The target is a WD40 repeat domain-containing protein from Caulobacteraceae, possibly one domain of a longer chain. WD40 repeats typically fold into small β-sheets arranged like the blades of a propeller. The binder is a nanobody, a single antibody domain that reaches its target mainly through three loops, CDR1 to CDR3. Every structure and every outcome described here is computed, not measured, so whether any of these designs really binds is unknown.

Target sequence: YKWGGSHTAVAWSPDGAFLITARQDNQLHGWRLTDVRDMRMGGYPSKIRNLAFLSKGQLLATPGAQGAVLWPFVGANGPMGREATEIGFDQSAMVALVAARPAHGRLVAGLDDGRVWVADPTAQGLDFVRADKGAAITALALSPDGRQVAWADEDGEAAVAEVGQ

Starting design: QVQLVESGGGLVQAGGSLRLSCAASGRTDSINIMAWFRQAPGKEREFVAAVTWGGNTDYADSVKGRFTISRDNAKNTVFLQMNSLKPEDTAVYYCAAGNGRFIMLDEDTFKYWGQGTQVTVSS

Modelled complex:
């Protein structure tokens, strides 16, 4: 046997029922805490740098792919036996970071080509709040009320934008 | 409507190598992820390795660094190169396939399974 490598992120589900970690080998590893049942989730082409729950804990969003990856966390089994979906797929870039608030259905993605988009996973379409390609996004946050996005990039620029109502 | 056929199993001494193959046929256009699982006598079936259509790989910790999964998308074939084999690697190895790009790496999420091929590692 062997213990795996380093971890890059950790998060509890908002109700405290699950603990999810991201590993350096591009997997998620988590546990349902009531019975310590472990889970592994795979398929990622790149590093998963952070984790964000949204929609009252019913979705977990991750970077690490050419779109934002969404895992369903519904019911007592959460993501067990299920597949994730991917939104905002773009062949030319990786999602480097995601941001969300558990109480809201708004998802933000920051890309390694500097673009930033906002989406509601239940609706069609992306709204780009930074549409021009440039320096990679290195930090990303959604305001507590879900109405503003802040980001920083590799060039040391930082900005805030409104994301609508 | 997908059929998976494994080959390449056999008897090998500890420290040796084997290469397993699994060919998929039928309605293969929906297959994204292919994987290997194994089951030793009296044990539960366990995940070994997986590879997506795009070439992204996942490995169980017990085989990382010793086993390499690869695939030939044109031939719908997945391979498992097993190096530095140990007696505890003795098991029936199963090929599995699924539709999703991002899935749970346990046996319940894979839709299609092969018949298995025996690998025996002697000391």
């Amino acid at each position: 046997y062997k213990w795996g490598g380093s971890h890059t992120a950790v998060a509890w589900s908002p109700d405290g029922a699950f603990l999810i970690t991201a590993r350096q080998d591009n997997q998620l590893h988590g546990w349902r805490l009531t019975d310590v049942r472990d889970m592994r989730m795979g398929g990622y082409p790149s590093k998963i740098r952070n984790l964000a729950f949204l929609s009252k804990g019913q979705l977990l969003a991750t970077p690490g792919a050419q779109g934002a990856v969404l895992w369903p966390f519904v019911g007592a089994n959460g993501p067990m036996g299920r597949e994730a979906t991917e939104i905002g797929f773009d062949q030319s870039a990786m999602v480097a970071l995601v941001a969300a608030r558990p109480a809201h259905g708004r998802l933000v993605a920051g890309l390694d080509d500097g673009r930033v988009w906002v989406a509601d996973p239940t609706a069609q379409g992306l709204d780009f709040v930074r549409a021009d390609k440039g320096a990679a996004i290195t930090a990303l946050a959604l305001s507590p009320d879900g109405r503003q996005v802040a980001w920083a990039d590799e060039d040391g620029e930082a900005a805030v934008a409104e994301v609508g109502q | 409507q997908v059929q998976l056929v494994e080959s390449g199993g056999g008897l090998v001494q500890a420290g040796g190598s084997l290469r397993l193959s699994c060919a998929a046929s039928g309605r293969t256009d929906s297959i994204n992820i292919m994987a290997w699982f194994r089951q030793a006598p009296g044990k539960e079936r366990e995940f070994v390795a997986a590879v997506t259509w795009g070439g992204n790989t996942d490995y169980a910790d017990s085989v990382k660094g010793r086993f390499t999964i690869s695939r030939d998308n044109a031939k719908n074939t997945v391979f498992l190169q097993m190096n530095s084999l140990k007696p505890e690697d003795t098991a029936v190895y199963y090929c599995a396939a699924g539709n999703g790009r991002f899935i749970m790496l346990d046996e319940d999420t894979f839709k299609y399974w092969g018949q298995g091929t025996q690998v025996t590692v002697s000391s």

Residues are numbered sequentially along each chain, not by an antibody scheme.

In the starting model, the binder's CDR3 does most of the work. Phe102 sits among the target's Gly43, Tyr44, Ala65, Val69, Trp71 and Glu86, while Arg101 forms a salt bridge with the target's Glu86. Ile103 and Leu105 pair backbone to backbone with target Gly42 and Arg40, and Phe102 does the same with Ala84. Met104 rests against Met39, Met41, Pro79 and Met80, and Thr109 lies on Gly81.

CDR2 covers the neighbouring loop: Thr52 on Gly43, Asn56 on Tyr44 and Pro45, and Asp58 on Gln27, with a side-chain hydrogen bond to the backbone of Gly43. From the binder's framework, Asp61 forms salt bridges with target Arg23 and Arg40, and Lys64 forms one with target Asp25. Each trial below edits the incumbent, the best design so far.

## Trial 1: Trp53Arg + Thr109Ser

Trp53, in CDR2, has no lasting contact with the target. Thr109, near the end of CDR3, rests on target Gly81. The edits put a charged side chain at 53 and trim a methyl group at 109.

Predicted binding is improved, and the double edit becomes the incumbent. The contacts don't explain why: Arg53 still meets nothing on the target, and Ser109 only grazes Gly81.

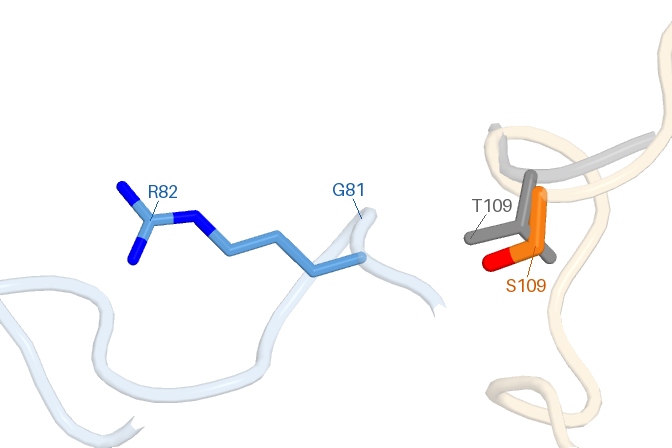
Thr109Ser in close-up, with the old side chain in gray, the new one in orange and target residues Gly81 and Arg82 in blue. Only one of the repeated predictions is pictured each time, with dashes for its possible hydrogen bonds; a bond that most other predictions lack is treated as absent in the text.

## Trial 2: Asp58Tyr + Phe102Trp + Ile103Met + Ser109Tyr

Asp58 touches target Gln27 and hydrogen-bonds to the backbone of Gly43. Phe102 fills its mostly greasy site around Val69 and Trp71, Ile103 lies against Glu83, and Ser109 skims Gly81.

The quadruple edit is expected to be a far weaker binder, and the incumbent stays. The model finds no placement it trusts, so no new contacts can be read. Three of the four edits add a bulky aromatic group, and crowding is a plausible cause, though no single edit can be blamed.

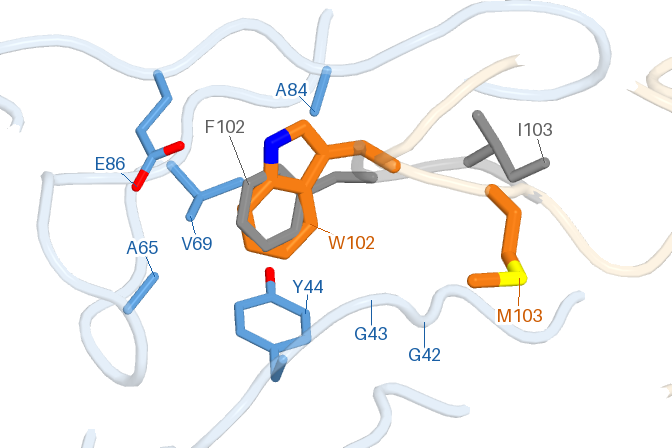
Phe102Trp and Ile103Met beside target residues Gly42, Gly43, Tyr44, Ala65, Val69, Ala84 and Glu86.

## Trial 3: Met104Val

Met104, in the middle of CDR3, touches the target's Met39, Met41, Trp71, Pro79 and Met80. Valine is shorter and branched.

Predicted binding is essentially unchanged, and the incumbent keeps Met104. Val104 holds on to Pro79 alone. Elsewhere, binder Asp58 gains a hydrogen bond to Gln27 and Asp106 a salt bridge with Arg37, which may offset the lost greasy contact.

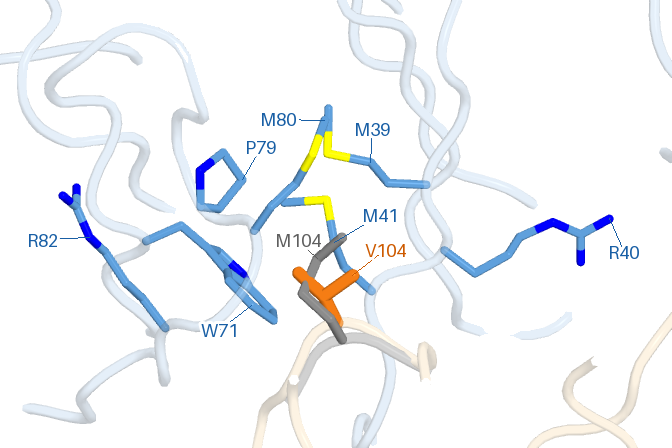
Met104Val beside target residues Met39, Arg40, Met41, Trp71, Pro79, Met80 and Arg82.

## Trial 4: Ile103Trp + Ser109Asp

Ile103 pairs with the backbone of target Gly42 and lies against Glu83. Ser109 makes only light contact with Gly81.

In silico, the pair underperforms the incumbent, which is retained. Trp103 keeps the backbone pairing but leans on Gly42 and Gly43 instead of Glu83, and Asp109 lightly meets Gly81 and Arg82. Binder Asn56 and Asp58 lose their packing on the target, perhaps because the large tryptophan displaces neighbours. The two edits can't be separated.

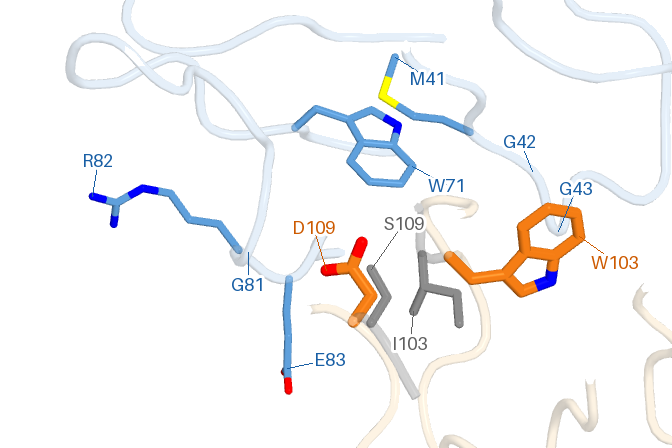
Ile103Trp and Ser109Asp beside target residues Met41, Gly42, Gly43, Trp71, Gly81, Arg82 and Glu83.

## Trial 5: Thr52Ser + Asp58Ser + Arg101Gly + Leu105Arg

Thr52 touches target Gly43, and Asp58 bonds to that glycine's backbone while resting on Gln27. Arg101 has its salt bridge with Glu86 and also meets Phe89. Leu105 pairs with the backbone of Arg40 and covers Arg40, Met41 and Gly42.

The combination is expected to be a weaker binder, so nothing is carried forward. Ser52 and Ser58 lose their target contacts, and Gly101 only brushes Ala84. Arg105 gains a hydrogen bond to Gln27 but sits close to Arg40. Losing one salt bridge while bringing two positive charges together probably costs more than the new bonds return, though the edits' shares are unknown.

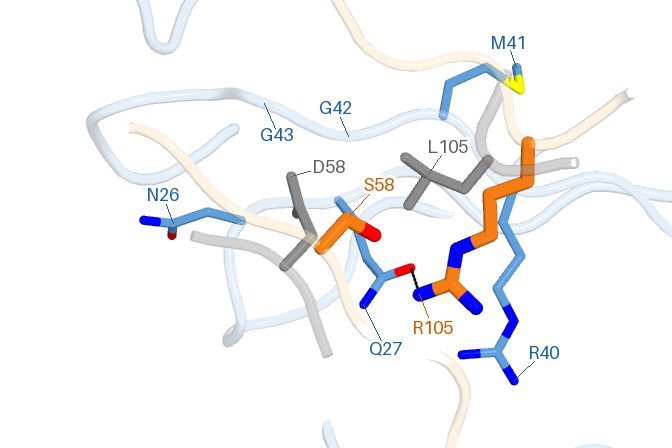
Leu105Arg and Asp58Ser beside target residues Asn26, Gln27, Arg40, Met41, Gly42 and Gly43.

## Trial 6: Ile103Leu + Met104Val + Asp106Glu + Ser109Thr

All four positions lie in CDR3. Ile103 pairs with Gly42 and touches Glu83, Met104 covers a greasy patch around Trp71 and Pro79, Asp106 has no lasting target contact, and Ser109 grazes Gly81.

This set outperforms the incumbent in silico and replaces it. Leu103 keeps both contacts of Ile103. Val104 touches Trp71 and Pro79 and gains backbone pairing with Arg82. Glu106 forms a salt bridge with Arg37 and a side-chain hydrogen bond to the backbone of Gly81, while Thr109 settles on Gly81 and Arg82. The longer acid at 106 may reach what aspartate could not, but the gain belongs to the set.

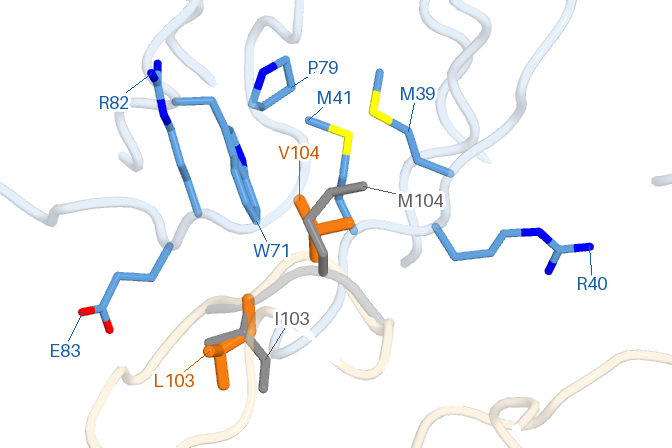
Met104Val and Ile103Leu beside target residues Met39, Arg40, Met41, Trp71, Pro79, Arg82 and Glu83.

## Trial 7: Ile33Met + Asp58Ser + Asp108Glu + Thr109Asn

Ile33, in CDR1, has no lasting target contact. Asp58 hydrogen-bonds to Gln27 and to the backbone of Gly43, Asp108 brushes Gly81, and Thr109 covers Gly81 and Arg82.

Predicted binding holds level, and the incumbent stays. Met33 lightly meets Gly42 and Gly43. Ser58 keeps only its contact with Gln27, Glu108 forms a salt bridge with Arg37, and Asn109 hydrogen-bonds to the backbone of Gly81 and Arg82. Glu106 loses its bond to Gly81. Gains and losses may cancel, but the bundle hides each edit's share.

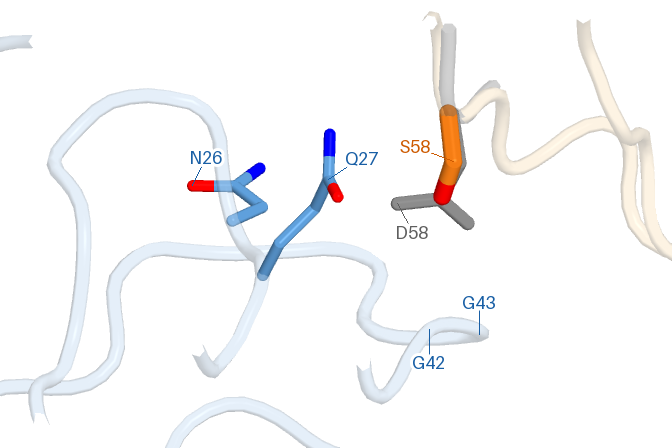
Asp58Ser beside target residues Asn26, Gln27, Gly42 and Gly43.

## Trial 8: Asp58Asn + Arg101Lys

Asp58 has its hydrogen bonds to Gln27 and the Gly43 backbone, and Arg101 its salt bridge with Glu86. The first edit removes a charge; the second keeps one.

The predictions show no real difference, and the incumbent is kept. Lys101 preserves the salt bridge, as its positive charge would suggest. Asn58 makes only light contacts, from Asp25 to Gly43, with no hydrogen bond recorded.

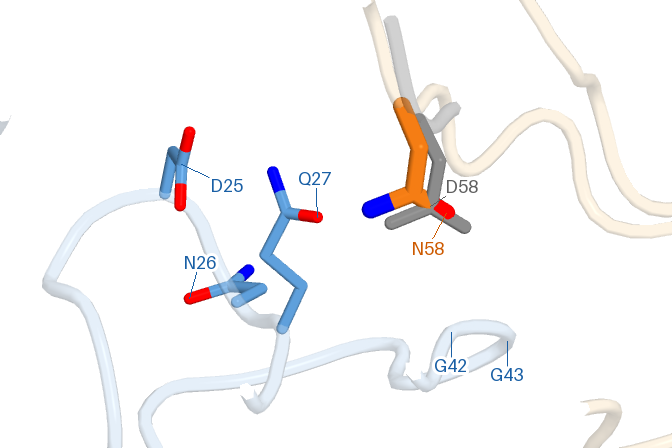
Asp58Asn beside target residues Asp25, Asn26, Gln27, Gly42 and Gly43.

## Trial 9: Thr109Tyr

Thr109 rests on target Gly81 and Arg82. Tyrosine keeps a hydroxyl group but adds a large ring.

Predicted binding is much reduced, and Thr109 stays. Tyr109 does find contacts, touching Met80 and Gly81 and hydrogen-bonding to the Gly81 backbone. But binder Val104 loses Trp71, Pro79 and its pairing with Arg82, which suggests the ring is too bulky for this spot.

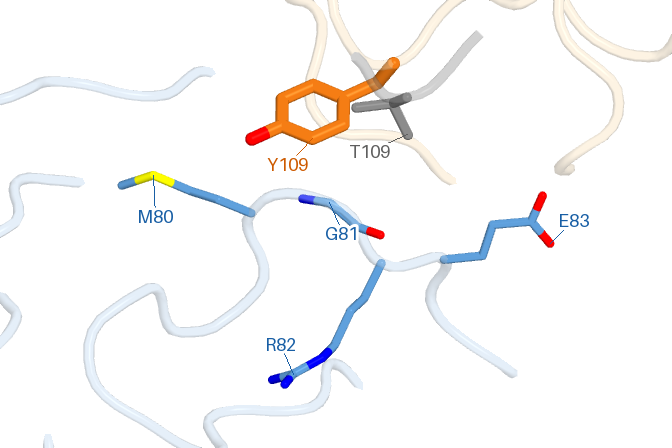
Thr109Tyr beside target residues Met80, Gly81, Arg82 and Glu83.

## Trial 10: Thr109Ile

The same threonine, on Gly81 and Arg82, is now exchanged for a side chain of similar size but without the hydroxyl.

The edit is expected to be a far weaker binder, and the incumbent holds. Ile109 touches the same two residues, while Val104 loses its pairing with Arg82 and Glu106 its bond to Gly81. Both of those were also lost in Trial 7 without harm, so they can't be the whole story. A greasy side chain may simply suit this polar stretch poorly.

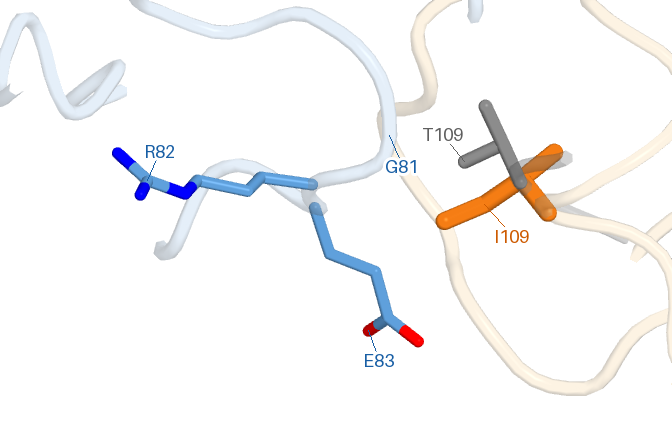
Thr109Ile beside target residues Gly81, Arg82 and Glu83.

## Trial 11: Tyr59Phe + Asn99Asp + Phe102Tyr + Leu105Ser

Tyr59 lightly touches Gln27 and Arg40, and Asn99 grazes Glu83. Phe102 fills the site around Val69 and Trp71, and Leu105 covers Arg40 and Gly42.

In silico, the four together underperform badly, and none is kept. The model gives no trustworthy placement, so the new contacts are unknown. Asn99Asp would set a negative charge near Glu83, and Leu105Ser gives up greasy surface; either might contribute, but the trial isolates neither.

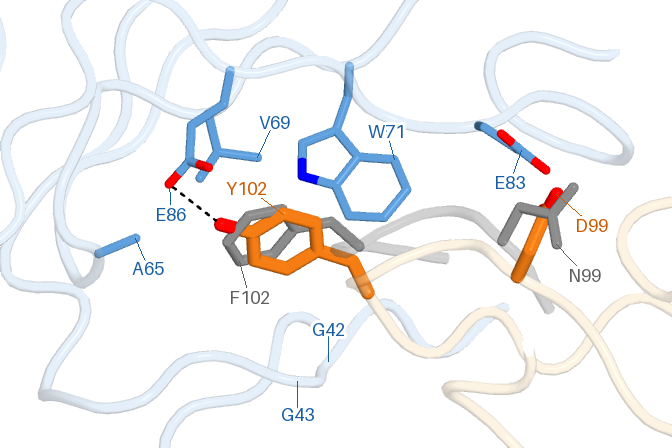
Phe102Tyr and Asn99Asp beside target residues Gly42, Gly43, Ala65, Val69, Trp71, Glu83 and Glu86.

## Trial 12: Ile33Met

Ile33 in CDR1 still has no lasting target contact. Here the methionine from Trial 7 is tested alone.

Predicted binding is improved, and Met33 joins the incumbent. It lightly meets Gly42 and Gly43, and binder Asn56 gains a side-chain hydrogen bond to the Gly43 backbone. The longer, flexible side chain probably reaches the glycines where isoleucine falls short.

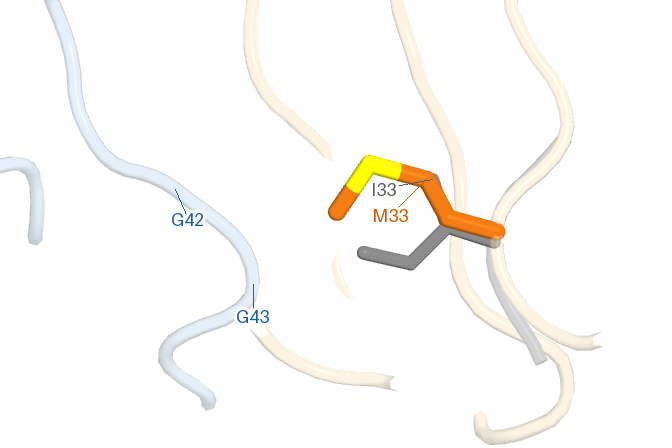
Ile33Met beside target residues Gly42 and Gly43.

## Trial 13: Phe102Tyr

Phe102 touches Gly43, Tyr44, Ala65, Val69, Trp71, Ala84 and Glu86, and pairs with the Ala84 backbone. Tyrosine adds one hydroxyl to the ring.

The prediction barely moves, and Phe102 remains in the incumbent. Tyr102 keeps every contact and adds a hydrogen bond to Glu86. The shared aromatic ring likely explains why the swap is tolerated; the extra bond brings no visible benefit.

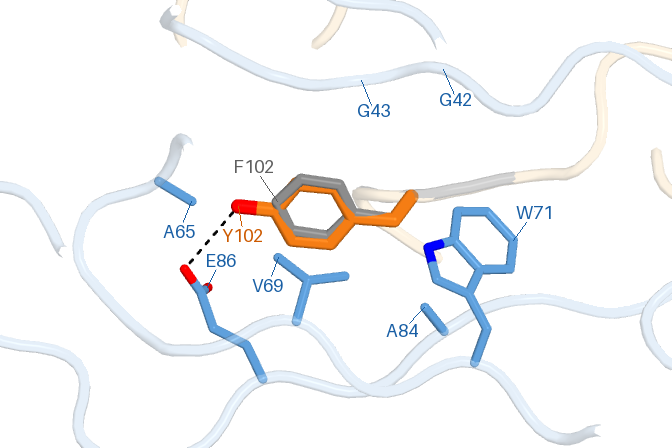
Phe102Tyr beside target residues Gly42, Gly43, Ala65, Val69, Trp71, Ala84 and Glu86.

## Trial 14: Leu103Tyr + Leu105Met

Leu103 pairs with Gly42 and touches Glu83. Leu105 pairs with Arg40 and covers Arg40 and Gly42.

The pair is expected to be a weaker binder, and both leucines stay. Each new residue keeps its predecessor's contacts. The losses are elsewhere in the binder: Asn56 to Gly43, Asp58 to Gln27, and the Gly100 backbone to Glu83. Tyrosine's bulk may shift the loops, but the trial can't separate it from the methionine.

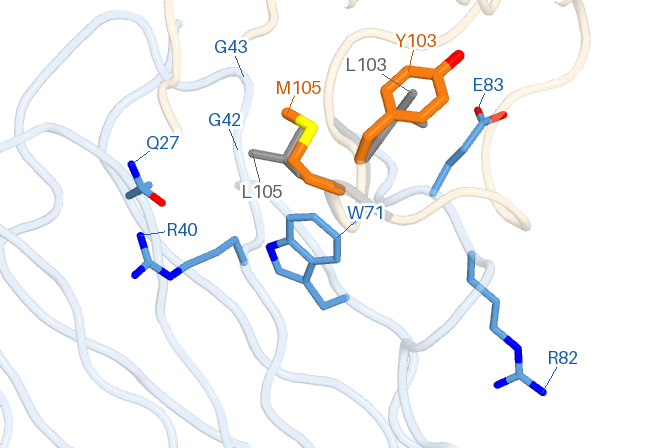
Leu103Tyr and Leu105Met beside target residues Gln27, Arg40, Gly42, Gly43, Trp71, Arg82 and Glu83.

## Trial 15: Asp58Leu + Leu103Phe

Asp58 hydrogen-bonds to Gln27 and the Gly43 backbone and touches Gly42. Leu103 pairs with Gly42 and lies on Glu83.

Predicted binding falls sharply, and the incumbent is unchanged. Phe103 keeps the contacts of Leu103, whereas Leu58 touches Gln27 and Gly42 without either hydrogen bond. Losing polarity at 58 is a likely contributor, though the phenylalanine may share the blame.

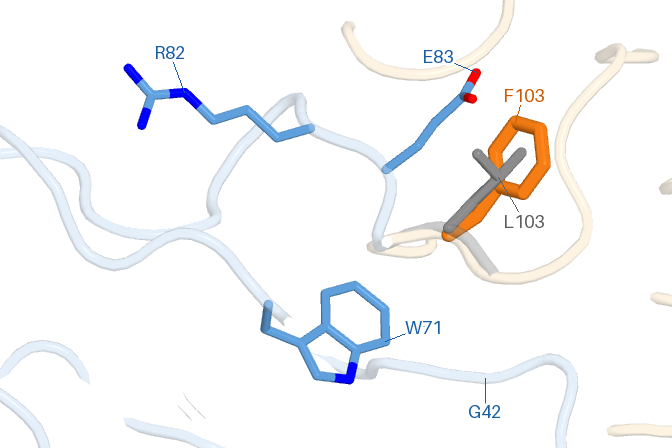
Leu103Phe beside target residues Gly42, Trp71, Arg82 and Glu83.

## Trial 16: Leu105Glu

Leu105 covers Arg40 and Gly42 and pairs with the Arg40 backbone. Glutamate brings a negative charge close to that arginine.

The edit underperforms the incumbent by a wide margin in silico and is dropped. Glu105 keeps the backbone pairing, but no salt bridge with Arg40 appears and the side-chain packing is gone. Binder Asn56 and Asp58 also lose hydrogen bonds. Burying a charge without a partner is probably costly here.

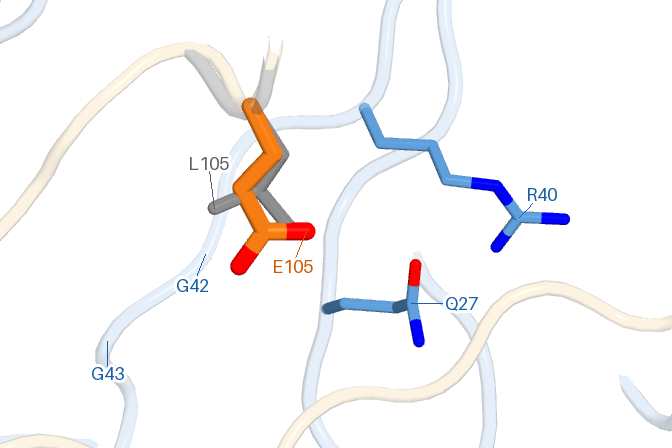
Leu105Glu beside target residues Gln27, Arg40, Gly42 and Gly43.

## Trial 17: Phe102Lys

Phe102 again sits in its greasy site, with Glu86 at hand. Lysine gives up the ring for a flexible chain and a positive charge.

The lysine variant is expected to be a far weaker binder, and Phe102 stays. Lys102 does form a salt bridge with Glu86 and keeps the Ala84 pairing, but it loses contact with Ala65 and Ala84. One salt bridge apparently does not replace an aromatic ring in this site.

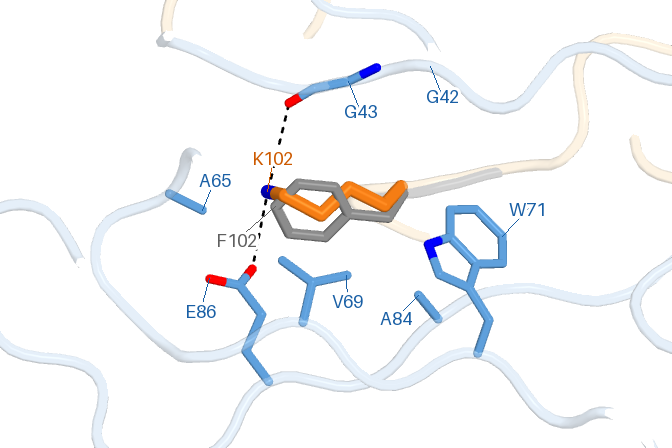
Phe102Lys beside target residues Gly42, Gly43, Ala65, Val69, Trp71, Ala84 and Glu86.

## The final design

The overall best is the incumbent from Trial 12. It differs from the start by Ile33Met, Trp53Arg, Ile103Leu, Met104Val and Asp106Glu; position 109 is threonine again. It is predicted to bind far better than the starting design, and its modelled interface is confident.

Final design: QVQLVESGGGLVQAGGSLRLSCAASGRTDSINMMAWFRQAPGKEREFVAAVTRGGNTDYADSVKGRFTISRDNAKNTVFLQMNSLKPEDTAVYYCAAGNGRFLVLEEDTFKYWGQGTQVTVSS

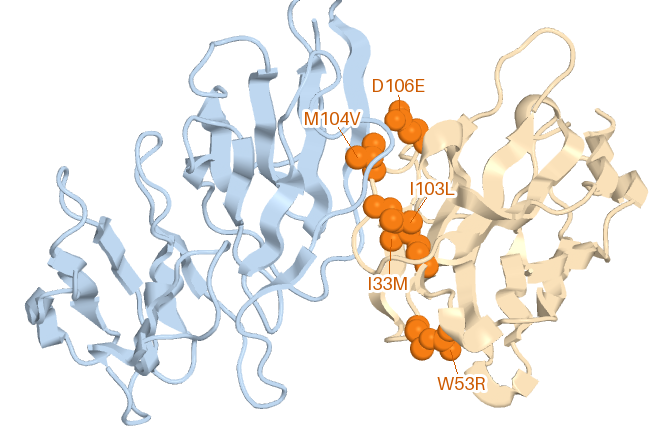
The whole final complex, with the target in pale blue, the binder in pale orange and the side chains that differ from the start as orange spheres.

## What this target wants from a binder

The predictions favor a CDR3 that lies along the target's strands, anchored by an aromatic ring at 102. Phenylalanine and tyrosine do equally well there, while lysine fails despite its salt bridge. Position 101 favors a positive charge facing Glu86; lysine appears to serve as well as arginine.

At 105, leucine is the safest choice. Glutamate alone is strongly disfavored, and arginine, serine and methionine all appear in weaker combinations. At 103, leucine sits in the best design, while every combination with an aromatic there fares worse. Valine is acceptable at 104, and glutamate at 106 is promising for its reach to Arg37, though its own effect was never isolated.

Position 109 wants something small and polar: tyrosine and isoleucine each do great damage alone. Position 58, facing Gln27 and Gly43, also seems to favor a polar side chain. Asparagine and serine appear in combinations that hold level, though serine also appears in a weaker one, while tyrosine and leucine appear only in much weaker ones. Methionine at 33 helps by itself, next to the glycines.

Above all, the predictions warn against bulk at 109, charge in the greasy sites at 102 and 105, and judging an edit only by the contacts it gains.